# Reshaping a nanobody against an Acinetobacter lectin domain

A phenylalanine on a beta strand, surrounded by other hydrophobic side chains, marks this site on a ricin-type beta-trefoil lectin domain protein from Acinetobacter. The binder was a 125-residue nanobody.

Target sequence: MPTPMPYPAQTLQQKVKIKTYDGRCVDFSRSNQRSIQTSHCHDGTNQHFIFHPDQSITVQGKCLDVAGKQKHDGAEVIAYTCNGQSNQKWYLDGQRIRSADTGKCLDIYNGKMKMYSCNQNRGQKFSFIAL

Starting nanobody: QVQLVESGGGLVQAGGSLRLACIASGRTSSIYAMAWFRQAPGKEREFVAAINWSDGTTYYGESVKGRFTISRDNAKNTVYLQMNRLKPEDTAVYFCAATTIRGAWPFLINQYDFWGQGTQVTVSS

Predicted structure:
Amino acid sequence: MPTPMPYPAQTLQQKVKIKTYDGRCVDFSRSNQRSIQTSHCHDGTNQHFIFHPDQSITVQGKCLDVAGKQKHDGAEVIAYTCNGQSNQKWYLDGQRIRSADTGKCLDIYNGKMKMYSCNQNRGQKFSFIAL
Amino acid sequence: QVQLVESGGGLVQAGGSLRLACIASGRTSSIYAMAWFRQAPGKEREFVAAINWSDGTTYYGESVKGRFTISRDNAKNTVYLQMNRLKPEDTAVYFCAATTIRGAWPFLINQYDFWGQGTQVTVSS
């Protein structure tokens, strides 16, 4: 007999602002509707990242995605149509956000989000404010 | 197999401080993260703060960031919530929670399978 879900599906997710070491916020670019970048923190929904039980992270209905399922350092991180594949699945490792596909870390470099091998650089360290 | 008991709740004037404690027992070696949630009358239970058990990384809700501090004492299997500059809006039953799921989102309520009975915090104006 399956155990019933204790909560509605909508309450099974959490809206979060992701802050970088320099006090800015992780930001889905309105100008190109693709890039993940940093910007001054504000209340716009393009800075509201929703963390889901299925290990996906969404912003304005799109999934945080390693473009092209690329495995190399420097791979672009974008917001893309959710498709359930491993390059759209993530987990927390302390202050780092790691790809379930490669184990690499989200990294802010020159204001843009990329994938890199995990290291001690502050561009890989985020703080999370649950809304 | 994880049991949680909260303590430290009570009545305090606005601007005051309280320290909550949550003692874990049972299979505590399996704990991945511990958290505090709160529930005000007529409202849904909301995330307050969490701490990763192994590396001490902390996570906070927006309404408490800068005022509340979560910490742990691994030797006592205890998590604390230091609550400073309390406001009437902080009035709630505070629940301690634990998850054994590795990689769980610490701020997501459905990741937590073990819960305490709750302790009342009342902040008077």

Numbering runs sequentially along each chain and follows no antibody scheme. All structures and outcomes here were computed, and none was measured.

Initially, the nanobody's CDR3 loop lay against target Phe51 and its neighbours, while framework residues met the target's C-terminal stretch. Each mutant was built on and compared with the template, the best design so far, and only a predicted improvement replaced it.

## 1. L108K

Leu108 in CDR3 rested against target Gln13, Gln14, His52 and Pro53. The lysine mutant was predicted to bind far less well than the template. Lys108 hydrogen-bonded to the target backbone at Leu12 and Phe51, and binder Phe107 lost target Gln14. The new bonds probably could not repay the cost of partly burying a charge.

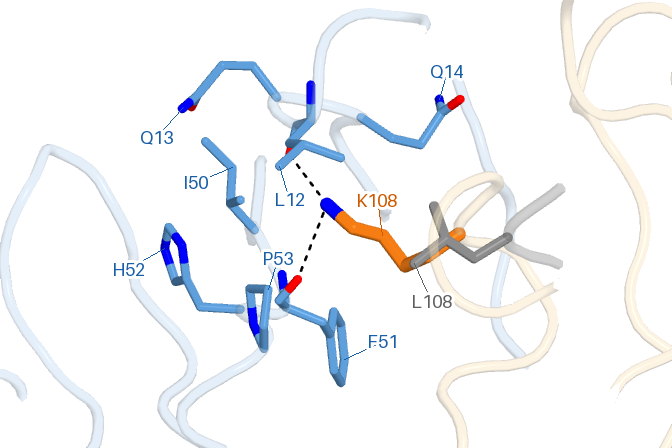
L108K, with the old side chain gray, the new one orange and target residues, including Leu12, Gln13 and Phe51, blue. Each close-up shows one of several predicted models, with close polar atoms joined by dashes; the discussion ignores those that don't recur across predictions.

## 2. N110S

Asn110 in CDR3 touched target Leu12 and Pro53. Set against the template, the mutant was a stronger predicted binder, and N110S was kept. Serine only grazed those residues and target Met5, while binder Arg45 gained contact with target Tyr7. A smaller side chain may have let the loop settle more comfortably.

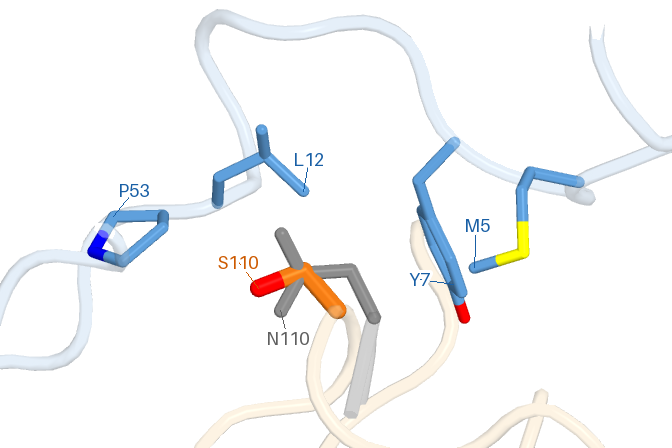
N110S beside target Met5, Tyr7, Leu12 and Pro53.

## 3. W105K

Trp105 in CDR3 nestled among target Phe51, Gln55, Ile57, Trp90, Tyr91 and Leu92 and hydrogen-bonded to the backbone of His52. The prediction classed this substitution as strongly affinity-reducing. The mutant could not be placed reliably, plausibly because this largely hydrophobic pocket accommodates a positive charge poorly.

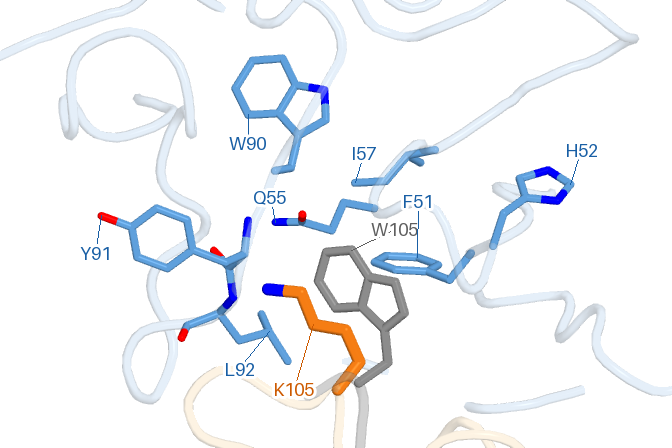
W105K, laid onto the template's pose, near target Phe51, Ile57 and Trp90.

## 4. F107L

Phe107 in CDR3 lay against target Gln14, Val16, Phe51 and Phe128. With leucine there, modelled binding dropped sharply. No dependable pose emerged, but the loss suggested that hydrophobicity alone could not replace the ring's reach and flat face.

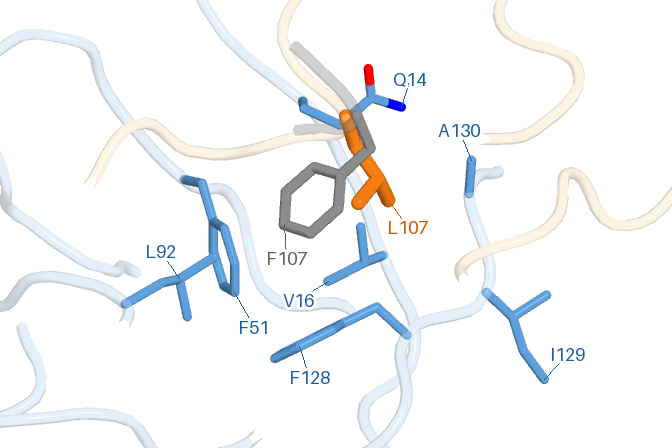
F107L among target Gln14, Val16, Phe51 and Phe128.

## 5. G103F

Gly103 in CDR3 scarcely reached target Tyr91 and Leu92. For this mutant, binding was expected to improve, and G103F joined the template. The new ring leaned on target Tyr91, probably covering surface that glycine left open.

Elsewhere, binder Glu44 met target Gln10, and binder Leu108 lost target His52. Binder Asp55 hydrogen-bonded to the backbone of target Gly94 but approached the like charge of target Asp93.

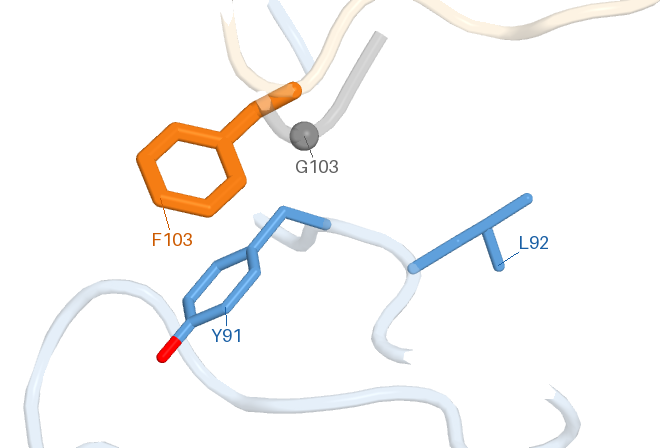
G103F beside target Tyr91 and Leu92.

## 6. S110I

Binder Ser110 brushed target Tyr7, Thr11, Leu12 and Pro53. Isoleucine rendered the nanobody a far weaker predicted binder, with an uncertain pose. Since serine had also beaten asparagine, the position probably had little room for a branched, nonpolar group.

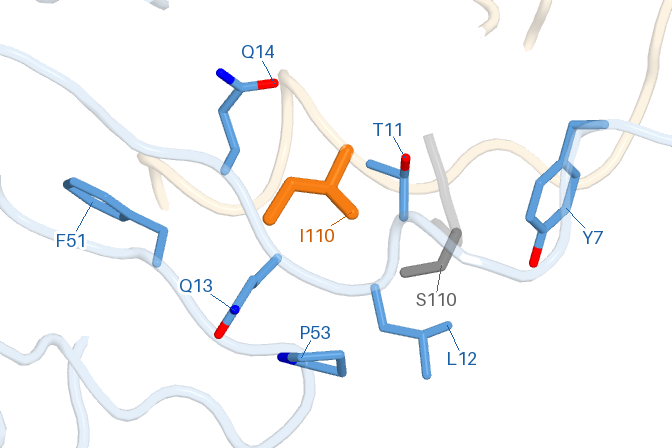
S110I, laid onto the template's pose, near target Thr11, Leu12 and Pro53.

## 7. F103D

Binder Phe103 rested on target Tyr91. The nanobody carrying aspartate underperformed the template in computed binding. Asp103 still touched Tyr91, but binder Glu44 lost its packing against target Gln10, and binder Phe107 lost target Leu92. A small, charged group was presumably a poorer partner for the tyrosine ring.

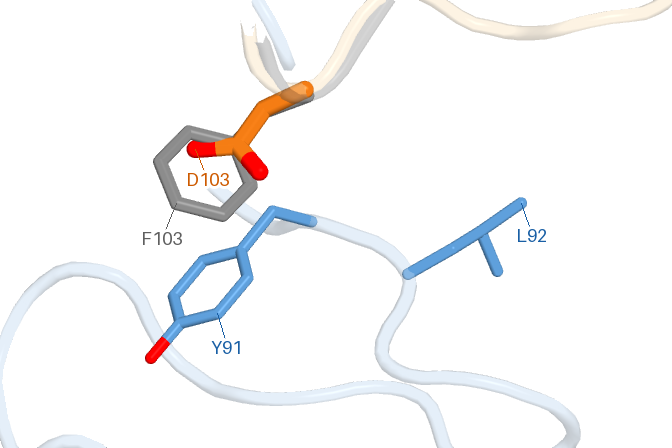
F103D beside target Tyr91 and Leu92.

## 8. F107P

In the template, binder Phe107 contacted target Gln14, Val16, Phe51, Leu92 and Phe128. By comparison, the proline mutant was a much weaker binder in the prediction, and its placement was unresolved. As with leucine, losing the ring was the likely cause, and proline may also have strained the loop.

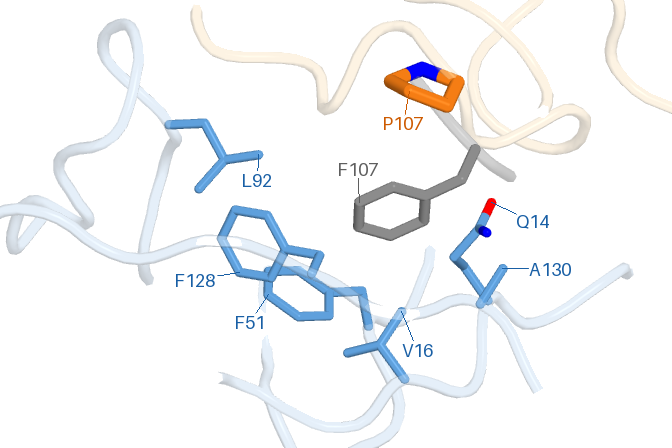
F107P among target Val16, Phe51, Leu92 and Phe128.

## 9. Y32L/T57N/Y59S

Tyr32 in CDR1 grazed target Leu92. In CDR2, Thr57 touched target Gly94, while Tyr59 hydrogen-bonded to that glycine's backbone and lay against target Leu92 and Phe128. The combination was computed to be strongly affinity-reducing and gave no trustworthy pose. Losing the Tyr59 contacts may have mattered, but no substitution was tested alone.

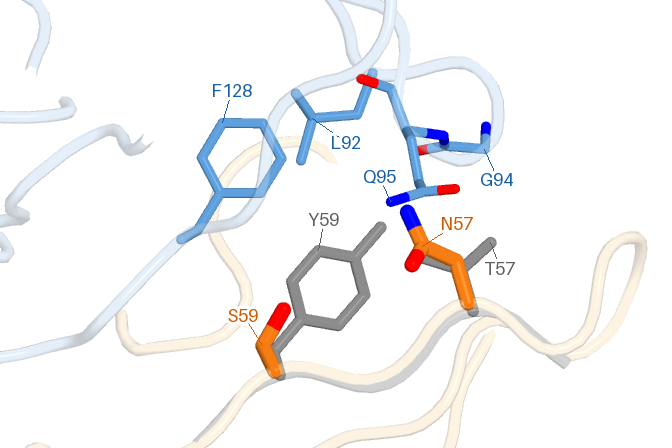
Y59S and T57N, laid onto the template's pose, near target Leu92, Gly94 and Phe128.

## 10. L108F

Binder Leu108 sat among target Leu12, Gln13, Gln14 and Pro53. With phenylalanine, predicted binding fell steeply. The complex could not be modelled with confidence; a rigid ring may have been too bulky for this space.

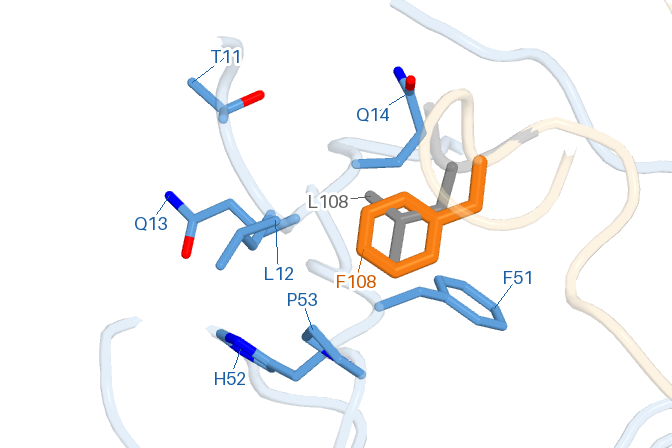
L108F among target Leu12, Gln13, Gln14 and Pro53.

## 11. L108Y

Tyrosine replaced the same binder leucine, between the target's Leu12 to Gln14 segment and Pro53. Binding was expected to deteriorate greatly. Tyr108 retained only target Gln13 and Pro53, while binder Glu44 lost target Gln10 and binder Ile109 lost target Tyr7. Again a ring seemed to fit poorly, disturbing other contacts.

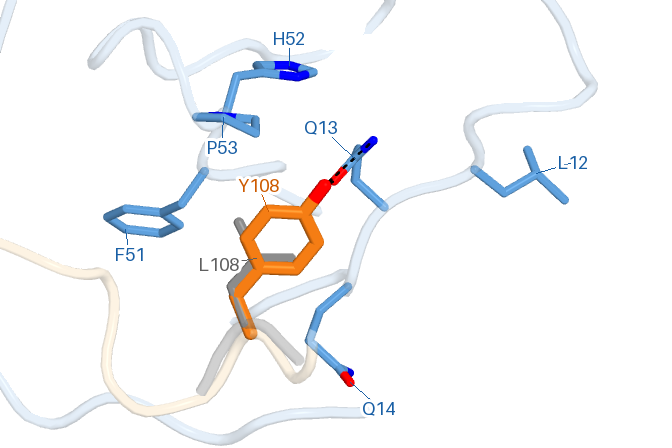
L108Y among target Leu12, Gln13, Gln14 and Pro53.

## 12. W105F/L108I/I109M

In CDR3, Trp105 filled the pocket beside target Phe51, Leu108 lay between target Gln13 and Pro53, and Ile109 touched target Tyr7 and Thr11. Together the substitutions made the nanobody a more potent predicted binder, and all three were carried forward.

Phe105 kept tryptophan's packing partners without its hydrogen bond. Ile108 traded target Leu12 and Gln14 for Phe51 and His52, and Met109 touched target Thr11. Binder Ser110 gained a backbone-to-backbone hydrogen bond with Thr11, and binder Gln111 reached target Pro53. The loop may have seated better, though this mutant could not apportion the credit.

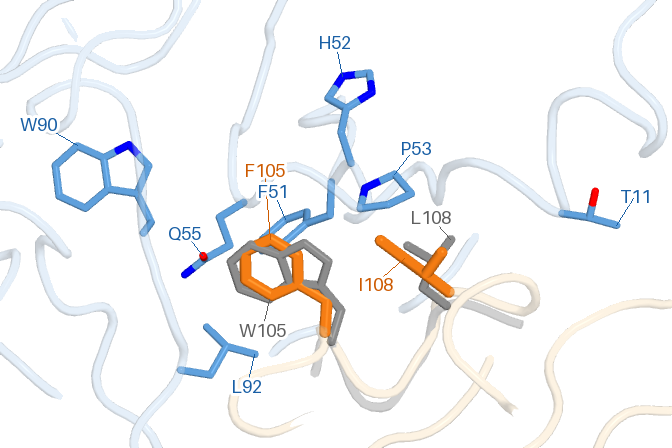
W105F and L108I near target Phe51, His52, Pro53 and Trp90.

## 13. M109I

Binder Met109, which touched target Thr11, reverted to isoleucine. This mutant fell short of the template in predicted binding. Ile109 regained target Tyr7, but binder Ser110 lost its backbone bond to Thr11, and binder Pro106 lost target Leu92. Flexible, unbranched methionine may have helped the adjacent backbone approach the target.

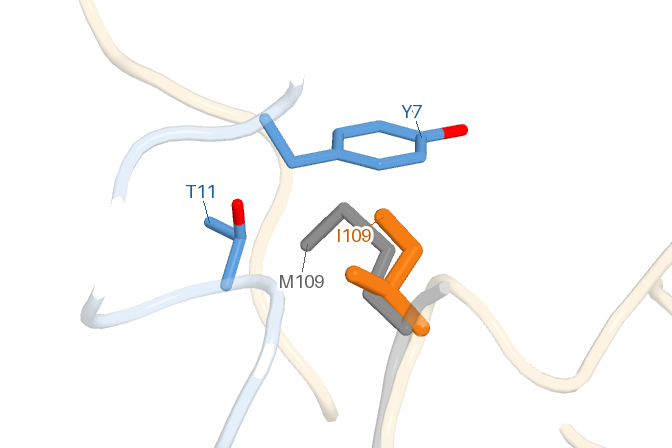
M109I beside target Tyr7 and Thr11.

## 14. F107Y/I108L/M109I

Binder Phe107 lay among target Val16, Phe51 and Phe128, binder Ile108 against target Gln13 and Phe51 to Pro53, and binder Met109 against target Thr11. Relative to the template, the mutant was a far weaker predicted binder and lacked a reliable pose. M109I alone had cost less and leucine had served at 108 before, so a buried Tyr107 hydroxyl was a plausible but unproven contributor.

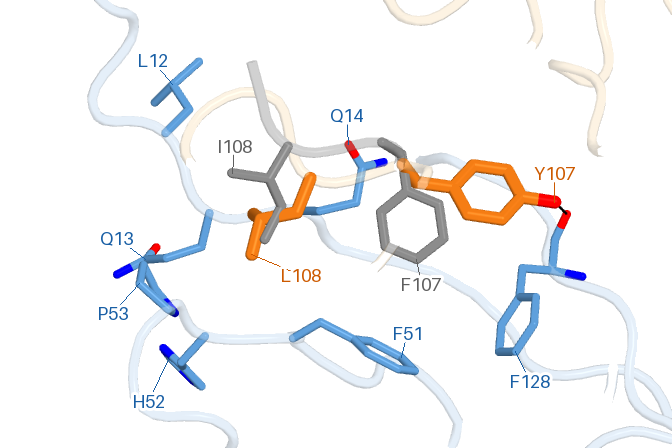
I108L and F107Y near target Gln13, Phe51, Pro53 and Phe128.

## 15. F105N

Binder Phe105 contacted target Phe51, Gln55, Ile57, Trp90, Tyr91 and Leu92. The substitution was predicted to be roughly affinity-neutral and was not kept.

Asn105 retained only Phe51. Binder Phe103, Phe107 and Ile108 gained target Asp93, Ala130 and Leu12, respectively, but other contacts disappeared, including binder Ser110's backbone bond. The contacts did not readily explain this tolerance.

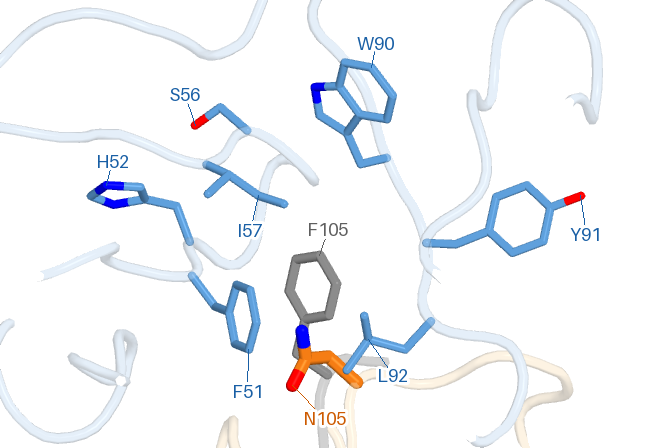
F105N among target Phe51, Ile57, Trp90 and Leu92.

## 16. F103Y

This substitution added a hydroxyl to binder Phe103, the ring resting on target Tyr91. Modelled binding held about steady, and phenylalanine stayed. Tyr103 made the same contact, suggesting that the ring mattered and the hydroxyl added little.

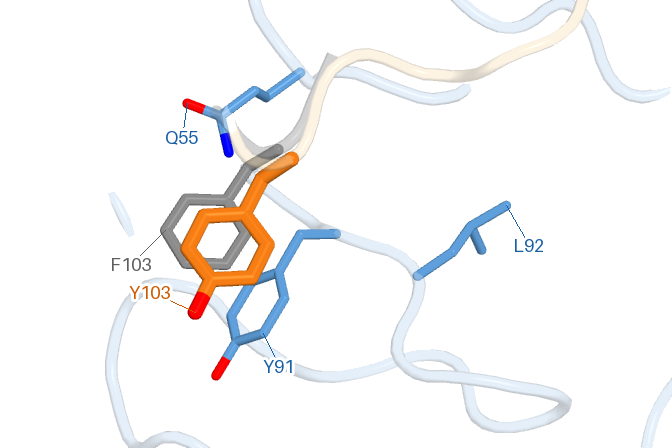
F103Y beside target Gln55, Tyr91 and Leu92.

## 17. D55N/P106I/M109A

Asp55 in CDR2 sat near the like-charged target Asp93, while Pro106 and Met109 in CDR3 touched target Leu92 and Thr11, respectively. The substitutions left the nanobody far less potent in predicted binding, with no dependable placement. Any relief of repulsion may have been outweighed by losing proline's rigidity or methionine's packing, but these effects were not separated.

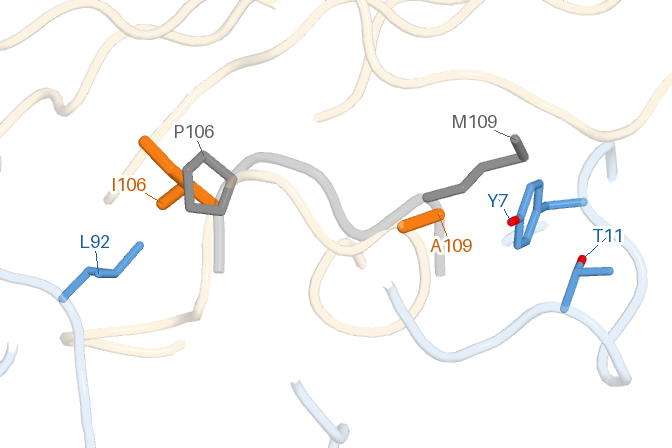
M109A and P106I near target Tyr7, Thr11 and Leu92.

## The resulting design and what the target wants

The best design was mutant 12, carrying G103F/W105F/L108I/I109M/N110S. It was predicted to bind far better than the starting nanobody, with a confidently modelled interface.

Final sequence: QVQLVESGGGLVQAGGSLRLACIASGRTSSIYAMAWFRQAPGKEREFVAAINWSDGTTYYGESVKGRFTISRDNAKNTVYLQMNRLKPEDTAVYFCAATTIRFAFPFIMSQYDFWGQGTQVTVSS

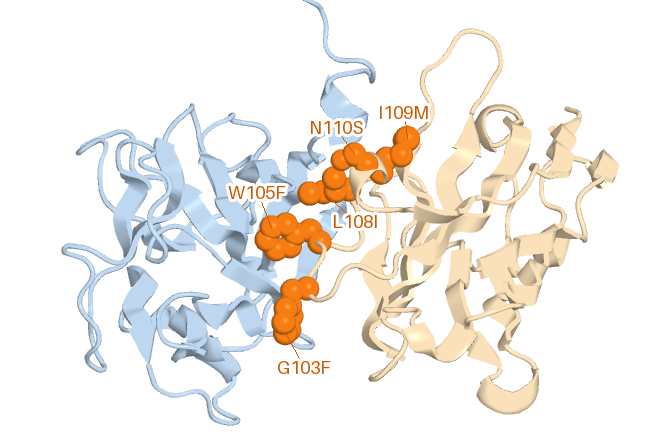
The final complex, with the target pale blue, the binder pale orange and side chains that differ from the start as orange spheres.

The predictions favored a largely hydrophobic CDR3 around target Phe51. They preferred phenylalanine at binder position 107, an aliphatic leucine or isoleucine at 108, and either phenylalanine or tyrosine at 103, facing target Tyr91. Near target Thr11, they favored methionine at 109 and a small serine at 110. Position 105 accepted tryptophan, phenylalanine or even asparagine, so its extensive packing did not make a ring essential.

Binder Thr57, Tyr59 and Pro106 seemed worth retaining, although they were changed only in combinations, and the framework contacts with target Ile129 to Leu131 went untested. The predictions argued against lysine at 105 or 108, aspartate at 103, leucine or proline at 107, aromatic rings at 108 and isoleucine at 110.